The target is a four helix bundle protein from unclassified Elusimicrobiota.

Target sequence: MSNDLDVITKTYDLILWCLPQIIKFPKTHRFTIGEKLENLLFDILGNLIEAKYTKNKMEILARTNIQLEKFRYFVRICKDMKFINIDRYEYLSRQINDIGNLIGGWLRQQHHQKGIG

Starting binder sequence: QPDGRLPIYEYALQALQAIRRIRRARRQGRDDLAERLEQAAADKIAELYRDVPPEDVAFIERMFRNFV

Here is the predicted structure of the unmutated complex.
């Protein structure tokens, strides 16, 4: 019950934190990696909102997990390229892990409620 | 749309698409386009208050304030 609200709230708050950081990237990287990060985050939030109101959530949540893993890899690239420091990278990694755990919990809840073993 | 009402998540998805377009226009330095898109979003929000519960419209409004 609270997993869908918690994961949407957490993703929303992560976007609020990330957008000012991405604006600070070197200009050429804002249009490439920065835009990719923003698009992934907005896609994740949109998918989570849709999943809240869709009966069959399994495909949407699985797609969202894939996008979250893509986001994790781009965040590591940003750290390696020094667009973000190690403290920001560690904060992002924790948020990504928390969101992933909430999605996983939501998926497990759907399996039990739908009788999928 | 005055006669049609979408589920709140579809309005939220539309808002996210509009936000992406505004942010892309700003990144590209197309400030005139971004301003037109922002005005269109404001007009849409004003229309939503007629048919959509105020707390749901407030959520959409907050997304624009916070992400644009």
């Amino acid at each position: 019950m609270s997993n869908d609200l918690d994961v949407i709230t957490k993703t929303y708050d992560l976007i609020l934190w990330c957008l000012p950081q991405i604006i600070k990237f070197p200009k050429t990287h804002r249009f490439t990696i920065g835009e990719k990060l923003e698009n992934l985050l907005f896609d994740i939030l949109g998918n989570l909102i849709e999943a809240k109101y869709t009966k069959n959530k399994m495909e949407i949540l699985a797609r969202t997990n894939i996008q979250l893993e893509k986001f994790r890899y781009f965040v590591r690239i940003c750290k390696d390229m020094k667009f973000i420091n190690i403290d920001r990278y560690e904060y992002l990694s924790r948020q990504i892990n928390d969101i992933g755990n909430l999605i996983g919990g939501w998926l497990r809840q759907q399996h039990h409620q739908k009788g999928i073993g | 749309q005055p006669d049609g009402r979408l589920p709140i998540y579809e309005y939220a998805l539309q808002a996210l698409q509009a936000i992406r377009r505004i942010r892309r226009a700003r990144r590209q330095g197309r400030d005139d386009l971004a301003e037109r898109l922002e005005q269109a979003a404001a007009d849409k929000i004003a229309e939503l208050y007629r048919d959509v519960p105020p707390e749901d419209v407030a959520f959409i409004e907050r997304m624009f304030r916070n992400f644009v």

All structures here are computed, and every outcome reflects how a modelled interface is judged, with nothing measured.

Problem: The binder's R27, on helix 1, rests against target F31 and E35 and forms salt bridges with target E35 and E38. Is the R27->H design predicted to hold the target as well as the start?

Solution: Yes, about as well. Histidine stays against F31 and hydrogen bonds to E38, which suggests the salt bridges are replaceable. The start remains the incumbent.

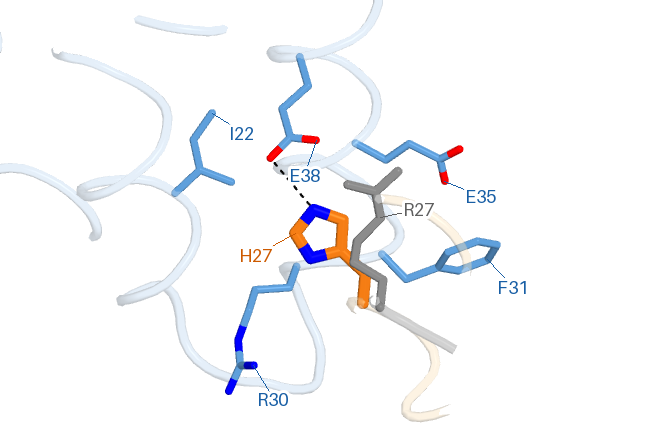
R27->H near target F31, E35 and E38, with the old side chain gray, the new one orange and target residues blue. Here and below, any dashes link polar atoms that lie close in one sampled model; only those that persist from model to model count as bonds in the text.

Problem: On helix 1, binder Y9 lies against target E50 and Y53, while binder R20 touches target F42, hydrogen bonds to N39 and pairs with D43. What do Y9->M and R20->E do to predicted affinity?

Solution: They leave it about the same, and neither is kept. Methionine covers the same neighbours. Glutamate still touches F42 but puts a negative charge near D43, so the salt bridge seems dispensable, unless the methionine compensates.

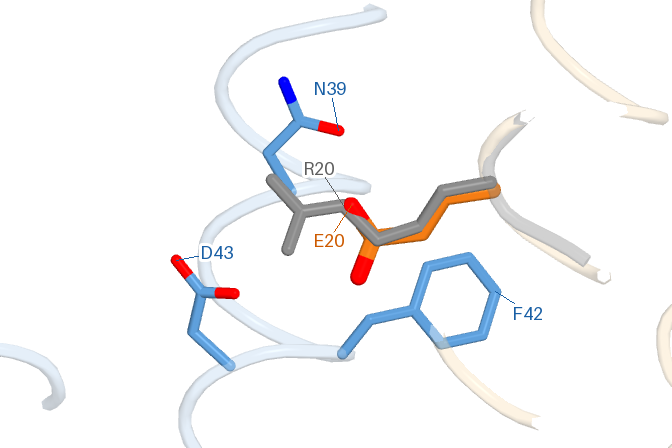
R20->E beside target N39, F42 and D43.

Problem: Binder R27 pairs with target E35 and E38. Binder N66, on helix 3, hydrogen bonds to target Y12 and touches target L16. If we introduce R27->K and N66->Q, does predicted binding go down?

Solution: Yes, steeply, and the model cannot place the binder reliably. Since position 27 accepts histidine, the longer glutamine may be missing the bond to Y12, but the edits are not tested separately. The incumbent stands.

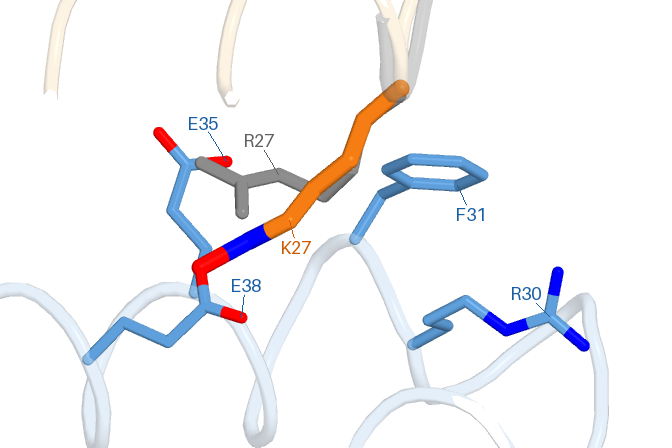
R27->K near target F31, E35 and E38.

Problem: Binder Y9 meets target E50 and Y53, and binder L16, midway along helix 1, meets target L45. Is predicted binding worse or better with Y9->F and L16->E?

Solution: Far worse, with no trustworthy arrangement of the complex, so both are dropped. Phenylalanine only removes a hydroxyl. The likelier cause is glutamate, whose charge would be costly to bury against a hydrophobic surface.

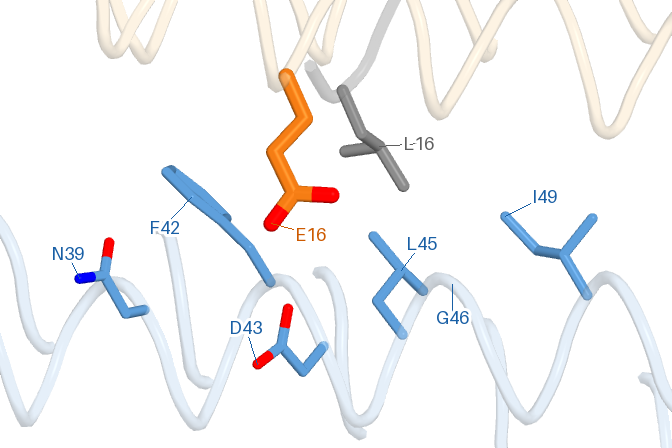
L16->E among target F42, L45, G46 and I49.

Problem: Binder R20 engages target N39, F42 and D43, and binder R24, a helical turn away, forms a salt bridge with target E35. What is the likely effect of R20->Q and R24->S?

Solution: A predicted gain, giving a new incumbent with both edits. Glutamine keeps the F42 contact, serine only grazes E35, and binder Y9 now also touches target I49. Lost salt bridges hardly explain a gain, though thinning this helix's crowded positive charges may help.

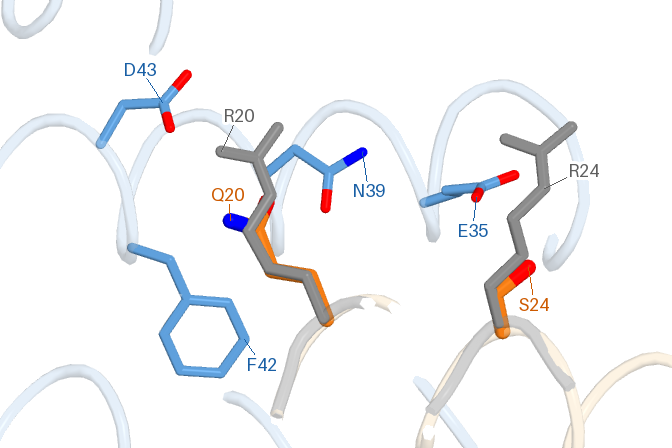
R20->Q and R24->S facing target E35, N39, F42 and D43.

Problem: Binder D3 sits in a loop with no lasting target contact, while binder Y9 lies against target I49, E50 and Y53. How does predicted affinity change with D3->P and Y9->S?

Solution: It rises, and both edits join the incumbent. Proline also stays clear of the target, and serine touches only Y53. A large side chain is apparently unnecessary at position 9, and proline may steady the loop, but either edit could be responsible.

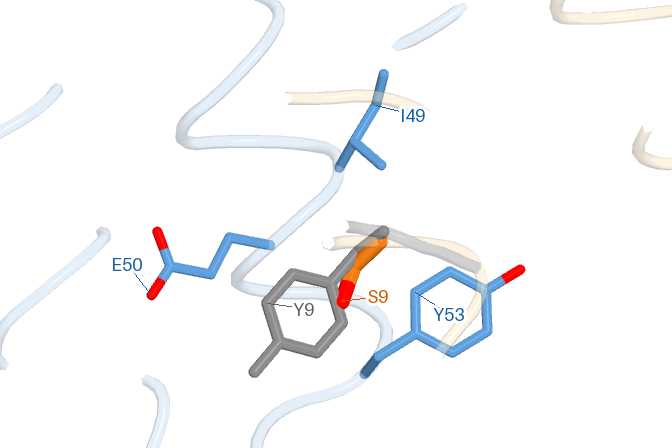
Y9->S near target I49, E50 and Y53.

Problem: On helix 1, binder A12 sits against target I49 and binder L16 against target L45. With A12->G and L16->F, does the modelled design still hold on as well?

Solution: No, far less well, and its placement becomes uncertain. Glycine removes a methyl group and tends to loosen helices, while a rigid ring may not fit the leucine's space. Either could do the damage, and neither is kept.

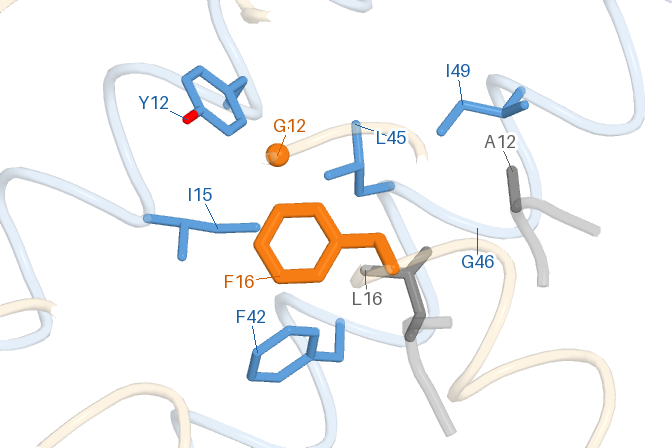
A12->G and L16->F near target F42, L45 and I49.

Problem: Binder F59, on helix 3, nestles against target Y12 and I49. What does F59->Y do to predicted affinity?

Solution: It reduces it greatly, leaving no dependable model of the complex. The only addition is a hydroxyl, which probably lacks room or a hydrogen bond partner in this nonpolar spot. The incumbent keeps phenylalanine.

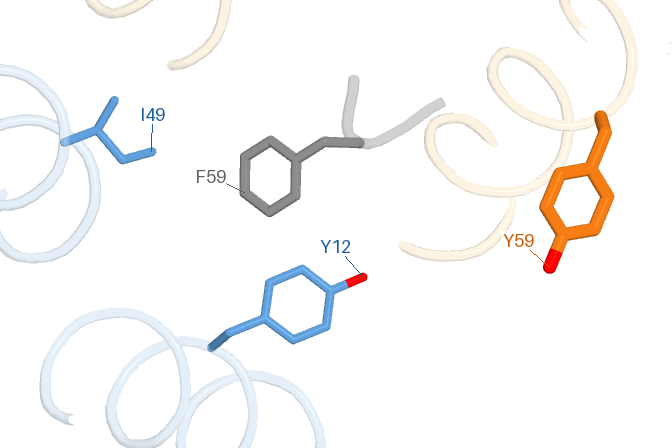
F59->Y laid onto the incumbent's pose, beside target Y12 and I49.

Problem: Binder A25 is on helix 1 and makes no consistent contact with the target. If we introduce A25->L, does predicted binding go down?

Solution: No, it goes up, and this design becomes the incumbent. Leucine makes no consistent target contact either, so the interface offers no explanation. It may improve packing within the binder.

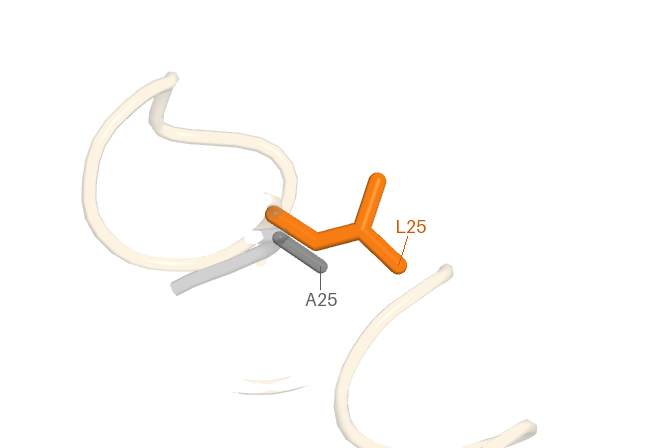
A25->L, with no target residue close enough to draw.

Problem: In the incumbent, Q20 touches target N39 and F42 and hydrogen bonds to D43, while binder D31, on helix 2, has no regular target contact. Is predicted binding worse or better with Q20->R and D31->P?

Solution: Neither; it is about unchanged, and the incumbent stays. Arginine touches F42 and restores the D43 salt bridge, proline stays off the target, and binder L16 loses contact with target L45. Again, charge pairing at position 20 brings no evident advantage.

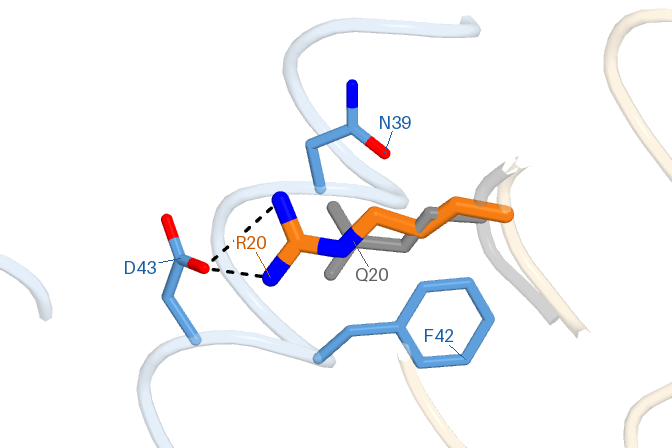
Q20->R beside target N39, F42 and D43.

Problem: Binder L13, on helix 1, covers target G46 and E50, and binder R27 engages target F31, E35 and E38. What is the likely effect of L13->I and R27->P?

Solution: A large predicted loss, so both are discarded. Isoleucine touches only E50, and proline only F31. Unlike histidine, proline offers E38 no hydrogen bond and may distort the helix, although uncovering G46 could also matter.

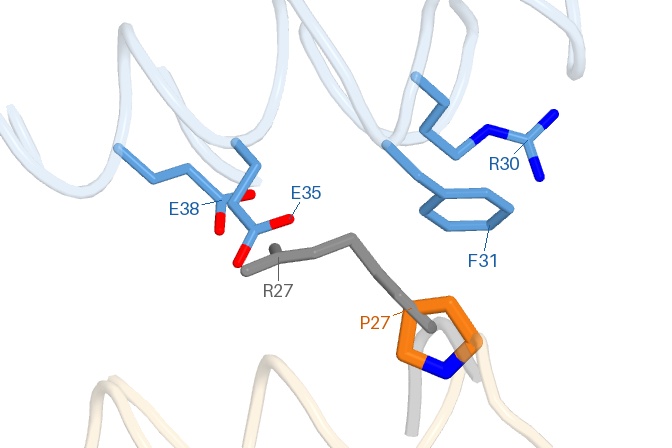
R27->P near target F31, E35 and E38.

Problem: Binder Q20 meets target N39, F42 and D43, and binder F59 now rests mainly on target I49. How does predicted affinity change with Q20->R and F59->N?

Solution: It falls sharply, with no convincing bound position, and the incumbent stays. Arginine has already been tolerated at position 20, so suspicion falls on asparagine, a small polar replacement for a hydrophobic ring.

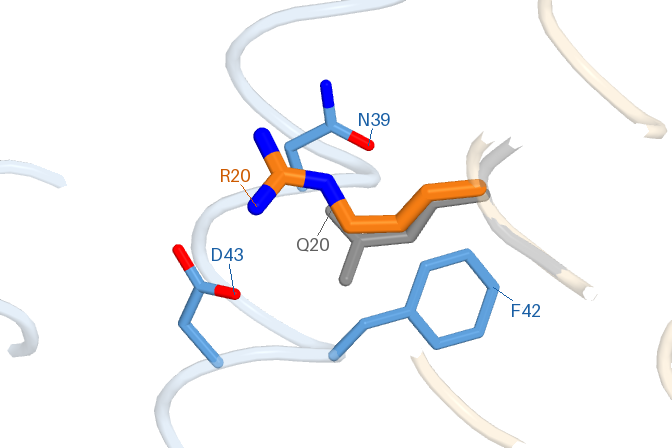
Q20->R laid onto the incumbent's pose, near target N39, F42 and D43.

Problem: Binder A12 faces target I49, and binder M63, on helix 3, leans on target Y12. Is a design with A12->V and M63->S expected to hold on as well as before?

Solution: No, much less well, and the model is unsure where it sits. Branched valine may crowd I49, while serine is probably too short to cover Y12. We cannot divide the blame, and neither edit survives.

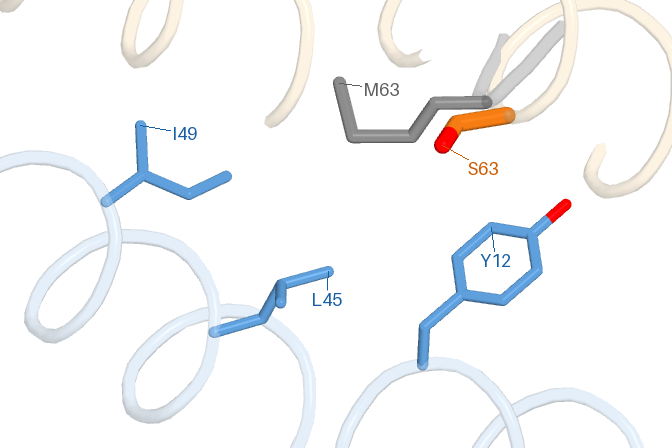
M63->S near target Y12, L45 and I49.

Problem: Binder R62, on helix 3, only brushes target Y12. What does R62->W do to predicted affinity?

Solution: It cuts it severely, and no reliable complex emerges. So faint a contact does not explain this, but the bulky indole may disturb the packing around Y12 or the binder's own fold. Arginine stays.

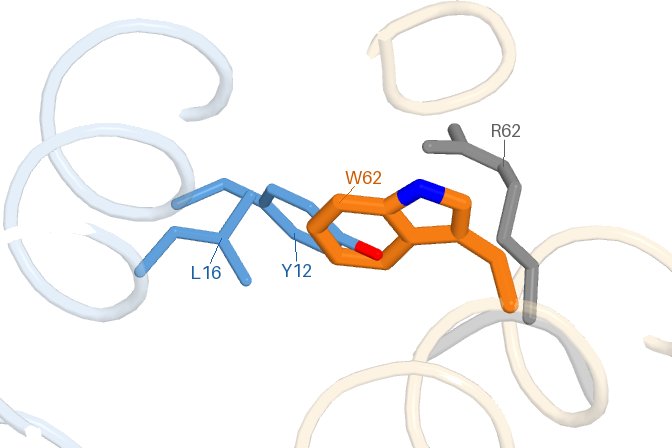
R62->W laid onto the incumbent's pose, near target Y12 and L16.

Problem: Binder N66 hydrogen bonds to target Y12 and touches target L16. If we introduce N66->V, does predicted binding go down?

Solution: Yes, a long way, so asparagine stays. Valine still touches target L16 but cannot bond to Y12, and a new hydrogen bond from binder Q20 to target N39 does not compensate. Together with the earlier glutamine design, this suggests that both polarity and length matter here.

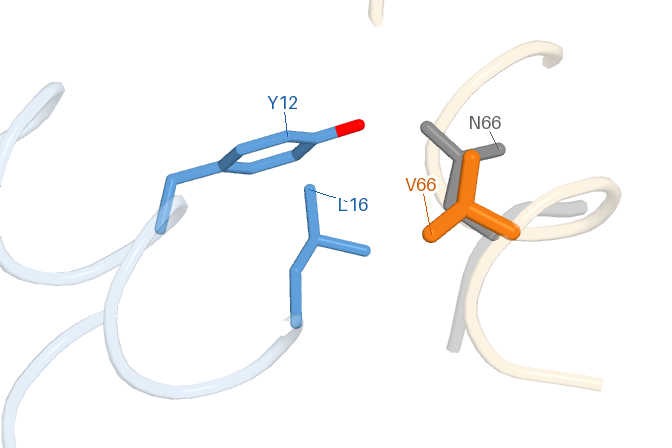
N66->V beside target Y12 and L16.

Problem: Binder R23, on helix 1, lies across target L19 and F42 and pairs with E38. Binder F67, on helix 3, sits among target Y12, I15, L16, L19, F42 and L45. Is predicted binding worse or better with R23->K and F67->M?

Solution: Much worse, with the binder's position unresolved, and both are rejected. Methionine may fill this hydrophobic pocket less well than a flat ring, and lysine keeps the charge but may lose arginine's reach and packing.

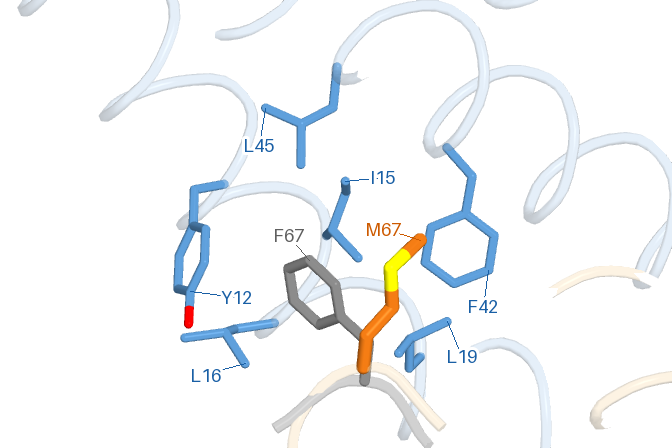
F67->M laid onto the incumbent's pose, among target Y12, I15, L16, L19, F42 and L45.

Problem: Binder S9 touches target Y53, and binder Q20 touches target N39 and F42 while hydrogen bonding to D43. What is the likely effect of S9->R and Q20->S?

Solution: A predicted loss, so the incumbent stays. Arginine reaches E50 and Y53, and binder R23 adds packing against target E38. Serine touches F42 and bonds to N39 instead of D43. It may be too short for this position, though the arginine could equally be at fault.

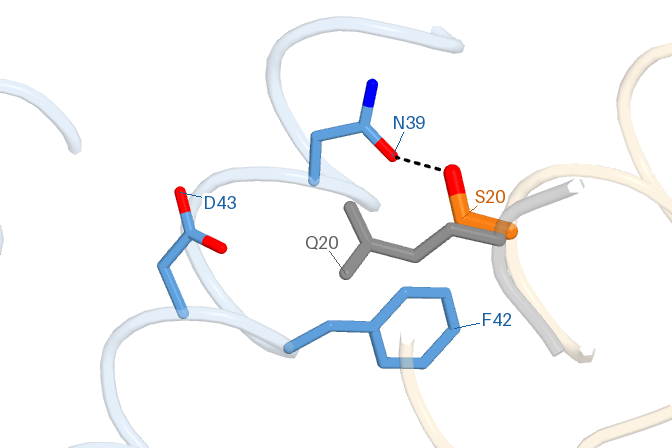
Q20->S beside target N39, F42 and D43.

Problem: Binder Q20 hydrogen bonds to target D43, and binder F67 fills the pocket between target Y12 and F42. How does predicted affinity change with Q20->E and F67->L?

Solution: It falls heavily, without a credible docked structure, and neither edit is kept. Glutamate may repel D43, but it was tolerated earlier. The stronger suspect is leucine, which, like methionine, lacks the ring's breadth.

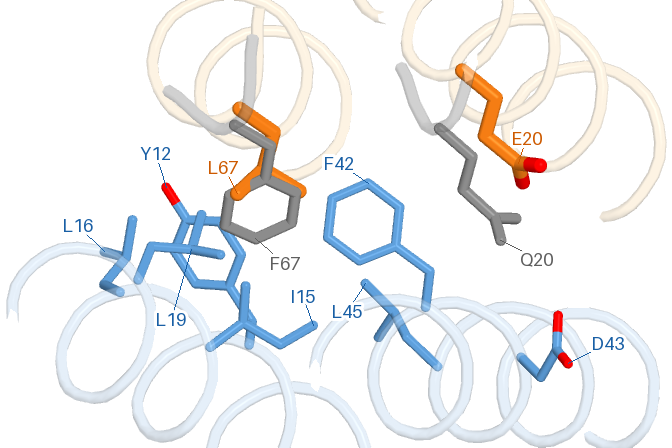
Q20->E and F67->L near target Y12, I15, L16, L19, F42, D43 and L45.

The best design overall carries D3->P, Y9->S, R20->Q, R24->S and A25->L. It is predicted to bind far better than the start, with a confidently modelled interface.

Final binder sequence: QPPGRLPISEYALQALQAIQRIRSLRRQGRDDLAERLEQAAADKIAELYRDVPPEDVAFIERMFRNFV

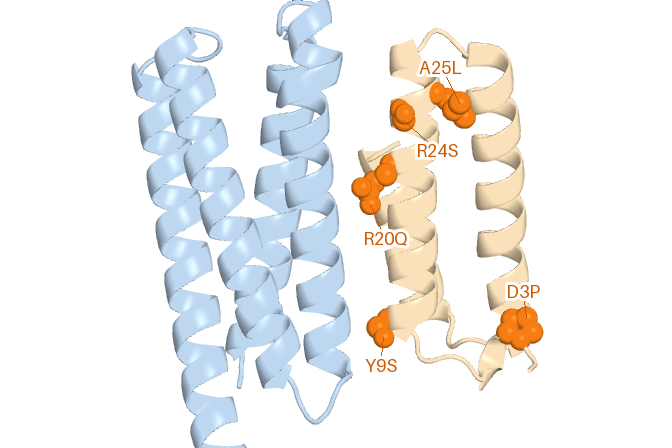
The whole final complex, with the target pale blue, the binder pale orange and side chains that differ from the start as orange spheres.

What, then, does this target want? The predictions favor a closely fitted hydrophobic centre. From binder helix 3, F67 fills the pocket formed by target Y12, I15, L16, L19, F42 and L45, F59 meets target I49, and M63 and N66 hold target Y12 by packing and a hydrogen bond. From helix 1, small A12 and aliphatic L13, L16 and I19 cover the target's stretch from F42 to E50, while I8 meets target Y53. Single edits support keeping F59, R62 and N66; the case for A12, L13, L16, R23, M63 and F67 rests on paired edits, and I8 and I19 are untested.

The polar rim is more forgiving. The predictions favor keeping binder R23 and a hydrogen bond donor at position 27, both facing target E38, but accept serine at positions 9 and 24 and neutral glutamine at 20. Leucine at 25 helps from outside the interface. They argue against polar groups at 59, tryptophan at 62 and losing the hydrogen bond at 66, and more tentatively against charge at 16, proline at 27 and giving up the ring at 67.